The target is chorismate mutase from Atribacterota.

Target sequence: MDYQTNPMRGIRGAITVERDNANEIAAATLLLFETMMEKNQLVPDDVTAVFITVTHDLKSAFPARSIRKIEKYRFLPLMCAQEIPVEGALKRCIRLMMIAFCPSASQDAIRHVYLGETQKLRMDLKGENNG

Starting minibinder sequence: MTKEEYKKLKEEAIKEVKEAMKKNGSDDLDPVLKVATRLAGKVDIDDDGDDLYDLLLTIIKTAFKIRKERKANN

This is the structural model for those sequences.
């Protein structure tokens, strides 16, 4: 038995929306989810579970609905929750944690996905660089 | 929305995604989110409105196809 092969990976994703609007939440959630699937070459049967959080300022829709309504994902385990309301945290944010079978990728090769303002806010606010 | 109106909306969506990705020239999907958000506003999200999700998948699938074609041509 080879301990170096762990086929299960955690895949993280985040996206922001401009307004608390049901259509926008649906579009953003589905784009984020589909991008995570595509960048990691996953098919539905590879996915063990998806956990979705929203910040407290998003109340117009359950983001999981946009995924569950798609036929090929109807059996996918999905759970929605609210994000911990830390002061200064990113606003209007949808986050995904996906647990998936990825036997050909080490954890450091996993493609995490950050869309919308999440790329901008992940950069240190005054991060030092050579420039 | 009628079936014909919806079909026309899907054709519009495919065209707009192609134009948004052509202008950007990158693998960045932020322009796709803007197209998806705007066009989703034209569809009723009510109970039996699976048209919204079909439209969103059409947009996203088109974007992925274009990105894959660019990678293959480079």
């Amino acid at each position: 038995m080879d301990y170096q092969t762990n086929p299960m990976r955690g895949i993280r994703g985040a996206i922001t929306v401009e307004r608390d609007n049901a259509n926008e939440i649906a579009a953003a959630t589905l784009l984020l989810f589909e991008t995570m699937m595509e960048k990691n070459q996953l098919v539905p049967d590879d996915v063990t579970a998806v956990f979705i959080t929203v910040t407290h300022d998003l109340k117009s829709a359950f983001p999981a609905r946009s995924i569950r309504k798609i036929e090929k994902y109807r059996f996918l385990p999905l759970m929605c929750a609210q994000e911990i309301p830390v002061e200064g945290a990113l606003k209007r944010c949808i986050r995904l944690m996906m647990i998936a079978f990825c036997p050909s990728a080490s954890q450091d090769a996993i493609r995490h996905v950050y869309l919308g303002e999440t790329q901008k806010l992940r950069m240190d606010l005054k991060g030092e660089n050579n420039g | 929305m009628t079936k014909e109106e919806y079909k026309k909306l899907k054709e519009e969506a495919i065209k707009e995604v192609k134009e948004a990705m052509k202008k950007n020239g990158s693998d960045d999907l932020d322009p796709v989110l803007k197209v998806a958000t705007r066009l989703a506003g034209k569809v009723d999200i009510d109970d039996d409105g699976d048209d919204l999700y079909d439209l969103l998948l059409t947009i996203i699938k088109t974007a992925f196809k274009i990105r894959k074609e660019r990678k293959a041509n480079n």

All structures and changes in binding described here come from computation, and none has been measured.

## Candidate 1: Leu33 and Leu39

The binder receives tyrosine in place of Leu33 and lysine in place of Leu39, both on helix 2. Leu33 rests against target Ile15, Ala28 and Leu31, while Leu39 has no consistent contact.

The modelled interface deteriorates, so the starting sequence remains the working design. Tyrosine keeps only the Ile15 contact, suggesting that its long ring fits this hydrophobic patch poorly.

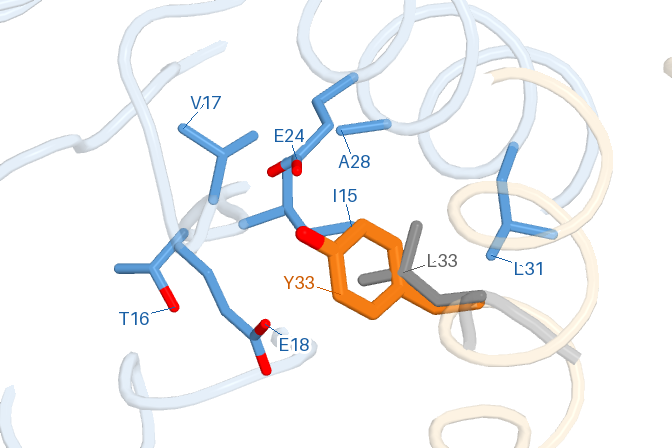
Tyrosine in place of Leu33 near target Ile15, Ala28 and Leu31, with the old side chain gray, the new one orange and target residues blue. Here and below, any dashes link polar atoms that lie close in one sampled model; a bond that most other predictions lack is treated as absent in the text.

## Candidate 2: Phe64 and Asn73

Binder helix 3 takes proline in place of Phe64, which lies against target Glu34, Thr35 and Glu38, and leucine in place of the noncontacting Asn73.

The pair is expected to hurt binding greatly and is discarded. Proline reaches only Glu38. Lacking a backbone amide hydrogen, it probably also destabilizes the helix.

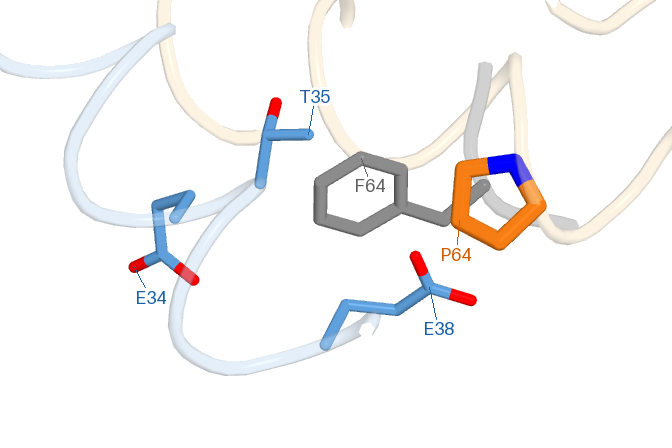
Proline in place of Phe64, with target Glu34, Thr35 and Glu38.

## Candidate 3: Asp30 and Phe64

This candidate has isoleucine in place of both Asp30 and Phe64. The aspartate hydrogen-bonds to the backbone of target Gly116, and the phenylalanine covers target Glu34, Thr35 and Glu38.

Predicted binding is essentially unchanged, and the working design stands. Binder Ile30 trades the hydrogen bond for packing against target Ile15, Leu115 and Gly116, while Ile64 still meets Glu34 and Glu38. Both mutations may be tolerated, or their effects may cancel.

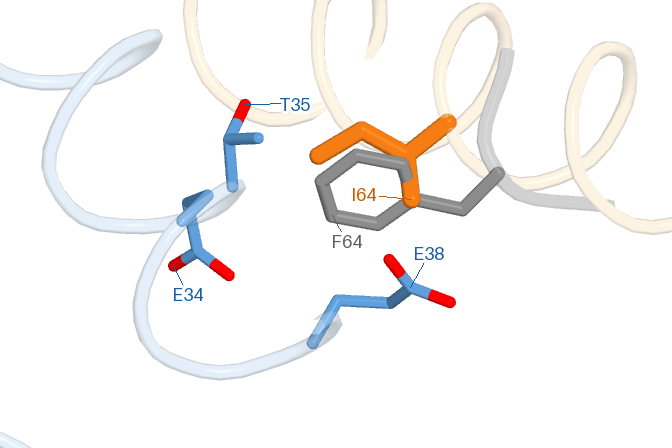
Isoleucine in place of Phe64, with target Glu34, Thr35 and Glu38.

## Candidate 4: Ala36 and Thr37

Binder helix 2 receives tyrosine in place of Ala36, which grazes target Ala27, and arginine in place of Thr37, which contacts target Glu24.

The modelled interface deteriorates sharply, and neither is kept. Tyrosine meets Ala27 and arginine forms salt bridges with target Glu18 and Glu24, but hydrogen bonds to target Gly116 and Asn23 disappear, as does packing on target Ile15. The added bulk may keep the helix from seating closely.

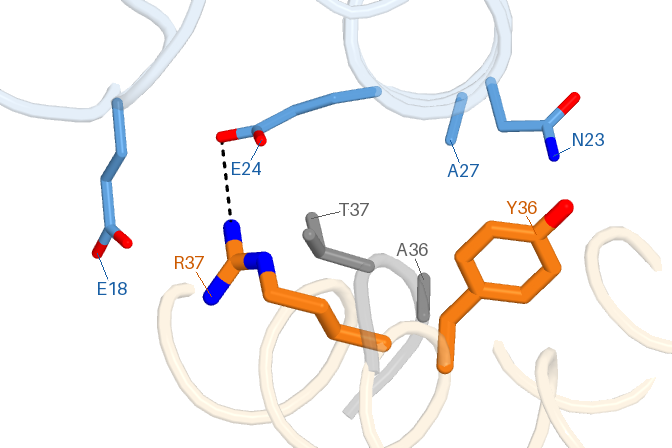
Arginine in place of Thr37 and tyrosine in place of Ala36, with target Glu18, Glu24 and Ala27.

## Candidate 5: Asp47 and Leu56

The mutations are asparagine in place of Asp47, a loop residue without a steady partner, and alanine in place of Leu56, which extends from helix 3 to target Ala26, Ala27 and Leu30.

They are expected to hurt considerably and are dropped. Alanine only brushes Leu30, so lost hydrophobic burial is the likely cause.

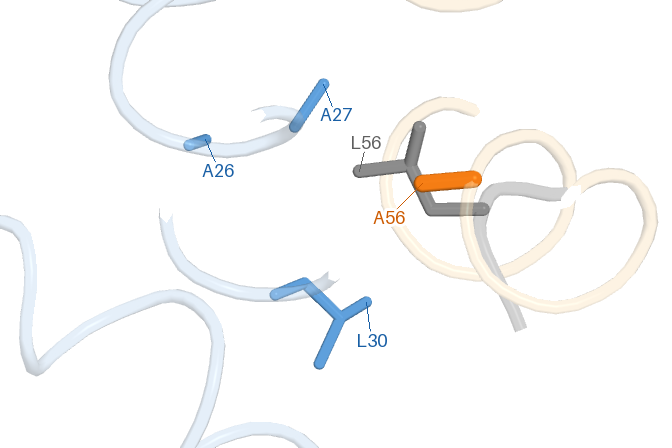
Alanine in place of Leu56, with target Ala26, Ala27 and Leu30.

## Candidate 6: Val32 and Leu57

The binder takes tyrosine in place of Val32, which lightly touches target Leu31, and histidine in place of Leu57, which sits against target Leu30, Glu34 and Ile70.

A large deterioration of the modelled interface rules out the pair. Tyrosine gains no contact, and histidine retains only a glancing one with Leu30. Its polar ring is probably a poor substitute for leucine on this largely nonpolar surface.

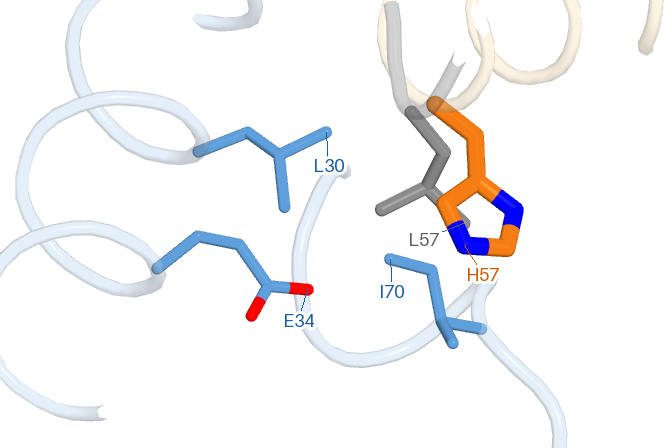
Histidine in place of Leu57, with target Leu30, Glu34 and Ile70.

## Candidate 7: Leu56 and Ile60

Binder helix 3 carries phenylalanine in place of Leu56 and valine in place of Ile60. The leucine contacts target Ala26, Ala27 and Leu30, and the isoleucine target Leu30, Leu31 and Glu34.

This combination is expected to hurt severely and is set aside. Both positions lose Leu30, although binder Thr37 and Ala40 gain contacts elsewhere. Side-chain shape appears to matter here, since both replacements are still hydrophobic.

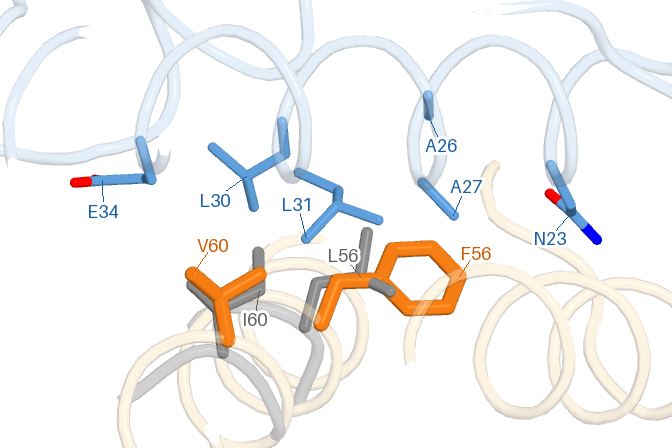
Phenylalanine in place of Leu56 and valine in place of Ile60, with target Ala27, Leu30 and Leu31.

## Candidate 8: Leu29 and Leu56

Here the binder has tryptophan in place of Leu29, which touches target Thr35, and methionine in place of Leu56, which covers target Ala26, Ala27 and Leu30.

The modelled interface deteriorates markedly, leaving the working design unchanged. Tryptophan adds no partner beyond Thr35, methionine misses Ala26, and binder Leu33 loses target Ala28. Either mutation could be disturbing the fit.

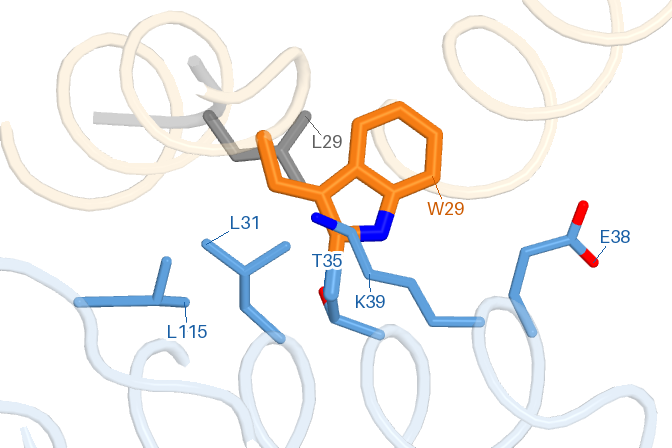
Tryptophan in place of Leu29, with target Leu31, Thr35 and Leu115.

## Candidate 9: Leu33 and Ile45

The mutations are phenylalanine in place of Leu33, which meets target Ile15, Ala28 and Leu31, and lysine in place of Ile45, a loop residue that skims target Asn23.

Together they are expected to hurt, and neither is retained. Phenylalanine preserves leucine's partners, lysine has no lasting contact, and binder Leu56 loses target Ala26. These modest differences do not clearly explain the result.

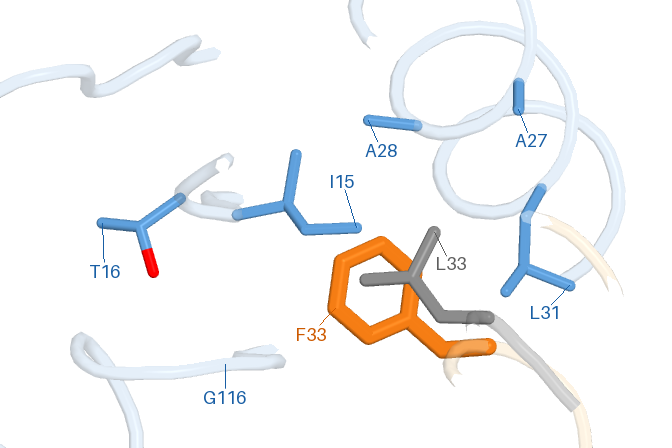
Phenylalanine in place of Leu33, with target Ile15, Ala28 and Leu31.

## Candidate 10: Ala40 and Leu57

This candidate puts lysine in place of Ala40 and tyrosine in place of Leu57. The alanine touches target Asn23 and bonds to it through its backbone, while the leucine contacts target Leu30, Glu34 and Ile70.

The modelled interface deteriorates, and the pair is dropped. Tyrosine gains a hydrogen bond to target Lys72 but leaves Leu30, and lysine loses the Asn23 bond. New polar contacts apparently fail to repay these losses.

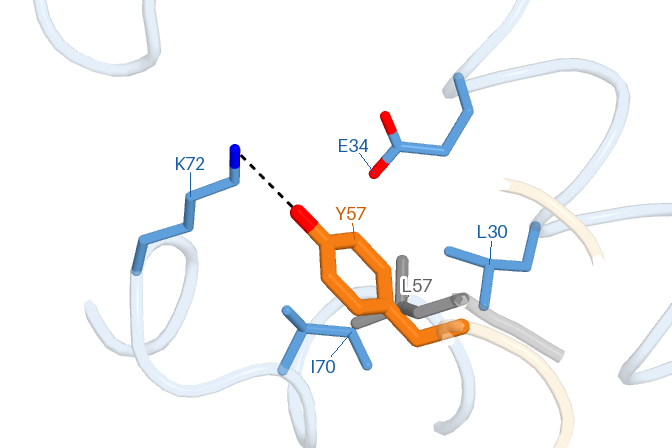
Tyrosine in place of Leu57, with target Leu30, Glu34, Ile70 and Lys72.

## Candidate 11: Ala40 and Ile60

The binder receives threonine in place of Ala40, a partner of target Asn23, and arginine in place of Ile60, which lies across target Leu30, Leu31 and Glu34.

Expected to hurt substantially, the mutations are discarded. Threonine exchanges Asn23 for target Ala27. Arginine forms a salt bridge with Glu34 but abandons both leucines, probably sacrificing more in hydrophobic packing than the charge pair returns.

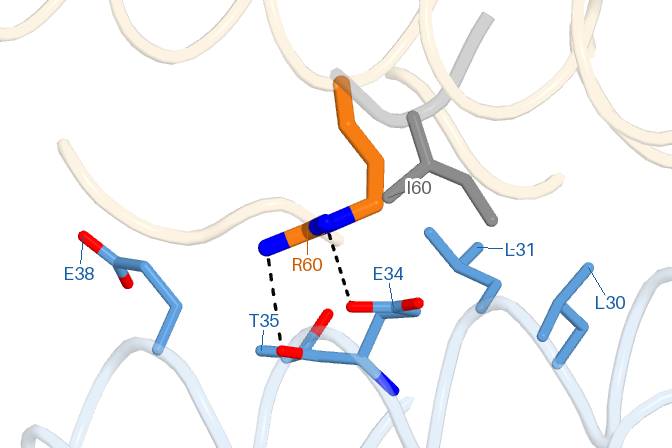
Arginine in place of Ile60, with target Leu30, Leu31 and Glu34.

## Candidate 12: Lys8 and Asp30

The mutations are glutamate in place of Lys8, a noncontacting residue of helix 1, and asparagine in place of Asp30, which hydrogen-bonds to the backbone of target Gly116.

The modelled interface improves, and both enter the working design. Asparagine keeps the bond, glutamate makes no steady contact, and binder Ala40 loses its packing on target Asn23. The contacts offer no clear explanation, though a neutral amide may be easier to bury than a carboxylate.

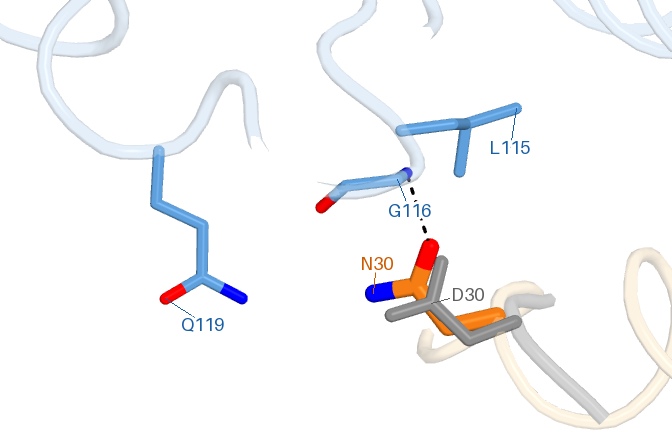
Asparagine in place of Asp30, with target Leu115, Gly116 and Gln119.

## Candidate 13: Asp27 and Val43

The binder's loops take serine in place of Asp27, which grazes target Lys39, and isoleucine in place of Val43, whose backbone bonds to target Asn23.

The modelled interface holds about level, so neither is adopted. Serine has no regular partner, and isoleucine preserves the bond, as is reasonable for an interaction made by the main chain.

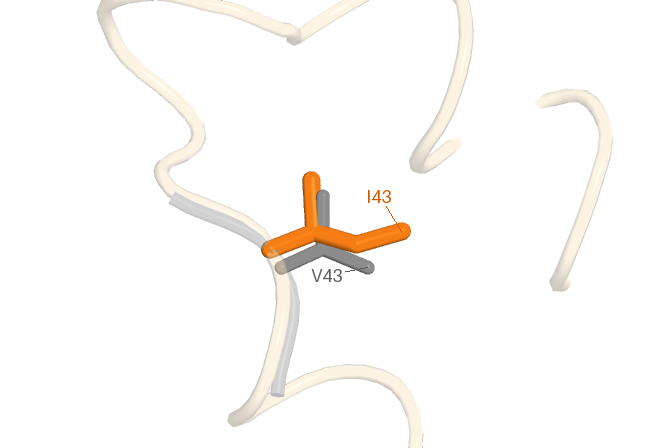
Isoleucine in place of Val43, with no target residue near enough to be drawn.

## Candidate 14: Ala36 and Tyr53

This binder has arginine in place of Ala36, which just reaches target Ala27, and glycine in place of Tyr53, which leans on target Ser66 and Lys69.

The pair is expected to hurt greatly and is rejected. No reliable binding arrangement emerges, so new contacts cannot be assigned. Arginine may crowd the interface, while glycine removes an aromatic ring and may loosen helix 3.

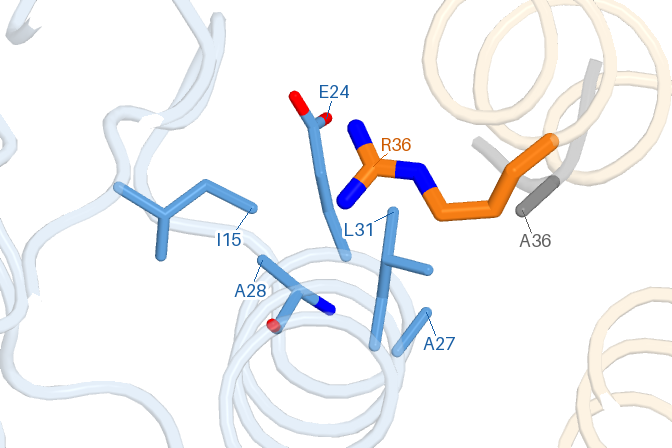
Arginine in place of Ala36, with target Glu24, Ala27 and Ala28.

## Candidate 15: Leu29 and Lys68

The binder takes methionine in place of Leu29, which contacts target Thr35, and arginine in place of Lys68, a helix 3 residue with no persistent partner.

These mutations are expected to help and are carried forward. Methionine settles against target Leu115, and arginine pairs with target Glu38. Binder Asp27 also gains salt bridges to target Lys39 and Arg111. Methionine's flexibility and the added charge pairs may both contribute.

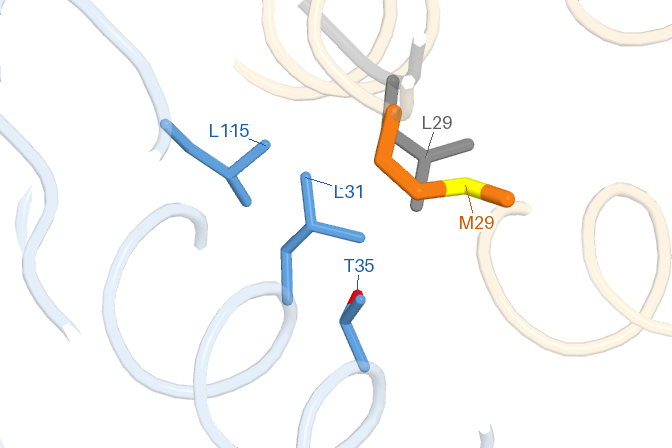
Methionine in place of Leu29, with target Leu31, Thr35 and Leu115.

## Candidate 16: Val32 and Ile60

The mutations are glycine in place of Val32, which now rests on target Leu31, and valine in place of Ile60, which spans target Leu30, Leu31 and Glu34.

The modelled interface deteriorates steeply, and the working design stays as it is. The binder shifts, glycine makes no steady contact, valine holds only Leu31, and binder Asp27 loses its salt bridges. Trimming both side chains probably removes support around Leu31.

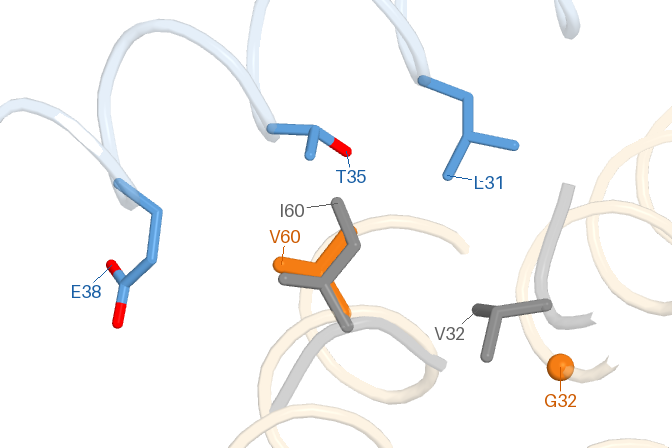
Valine in place of Ile60 and glycine in place of Val32 near target Leu31, Thr35 and Glu38, with the old binder overlaid on the new pose.

## Candidate 17: Ala40 and Ile60

This candidate has isoleucine in place of Ala40, which touches and hydrogen-bonds to target Asn23, and leucine in place of Ile60, which meets target Leu30, Leu31 and Glu34.

The change is expected to hurt and is not kept. Leucine retains the same partners. Binder Ile40 contacts target Asn23, Glu24 and Ala27 but lacks the backbone bond, and binder Val32 and Leu33 lose packing. Extra bulk at position 40 may displace helix 2.

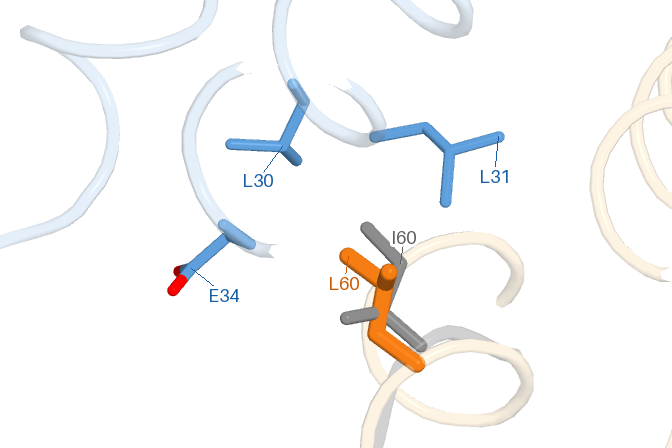
Leucine in place of Ile60, with target Leu30, Leu31 and Glu34.

## Candidate 18: Leu33 and Gly49

The binder receives histidine in place of Leu33, which lies against target Ile15, Ala28 and Leu31, and glutamate in place of Gly49, a noncontacting residue of helix 3.

The modelled interface improves, and both are adopted. Histidine keeps Ile15 and Leu31 and hydrogen-bonds to the backbone of target Thr16, which neither tyrosine nor phenylalanine does. Glutamate forms salt bridges with target Arg65 and Lys69. Either addition could account for the gain.

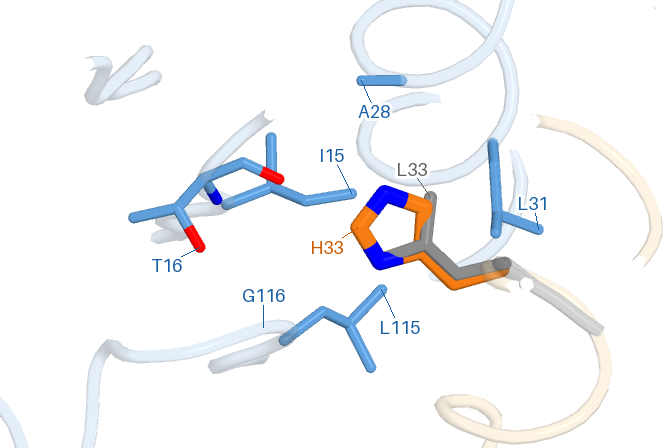
Histidine in place of Leu33, with target Ile15, Thr16 and Leu31.

## The final design and the target's preferences

Candidate 18 is the best design overall, with predicted binding far better than that of the start. It carries Glu8, Met29, Asn30, His33, Glu49 and Arg68.

Final sequence: MTKEEYKELKEEAIKEVKEAMKKNGSDDMNPVHKVATRLAGKVDIDDDEDDLYDLLLTIIKTAFKIRRERKANN

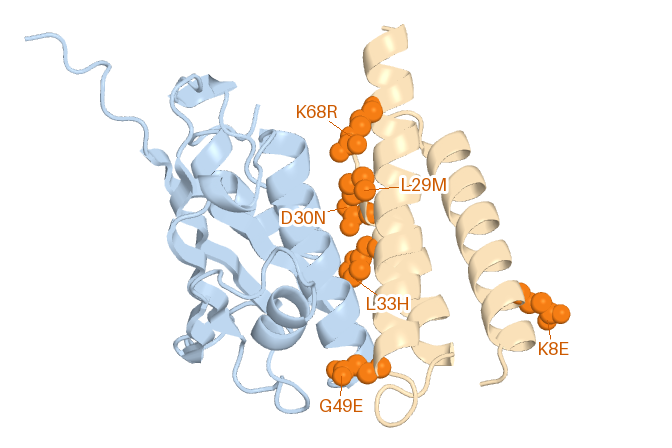
The final complex, with the target pale blue, the binder pale orange and side chains that differ from the start as orange spheres.

The predictions favor a closely fitted hydrophobic core, with binder Leu56, Leu57 and Ile60 covering the target surface around Ala27, Leu30 and Leu31. Binder Tyr53 and Phe64 flank this core, although isoleucine appears acceptable at 64. On helix 2, they favor methionine at 29 against target Leu115, asparagine at 30 and histidine at 33 for bonds to the target backbone, and small residues at 36 and 40. At the edges, they favor complementary charges: binder Asp27 with target Lys39 and Arg111, binder Glu49 with target Arg65 and Lys69, and binder Arg67 and Arg68 with target Glu38.

Because the mutations come in pairs, each positional preference is an inference. With that limit, the predictions favor avoiding changes of shape or polarity at binder positions 56, 57 and 60, bulk at 36 and 40, proline or glycine at helical contact sites, and new salt bridges that cost existing hydrophobic packing.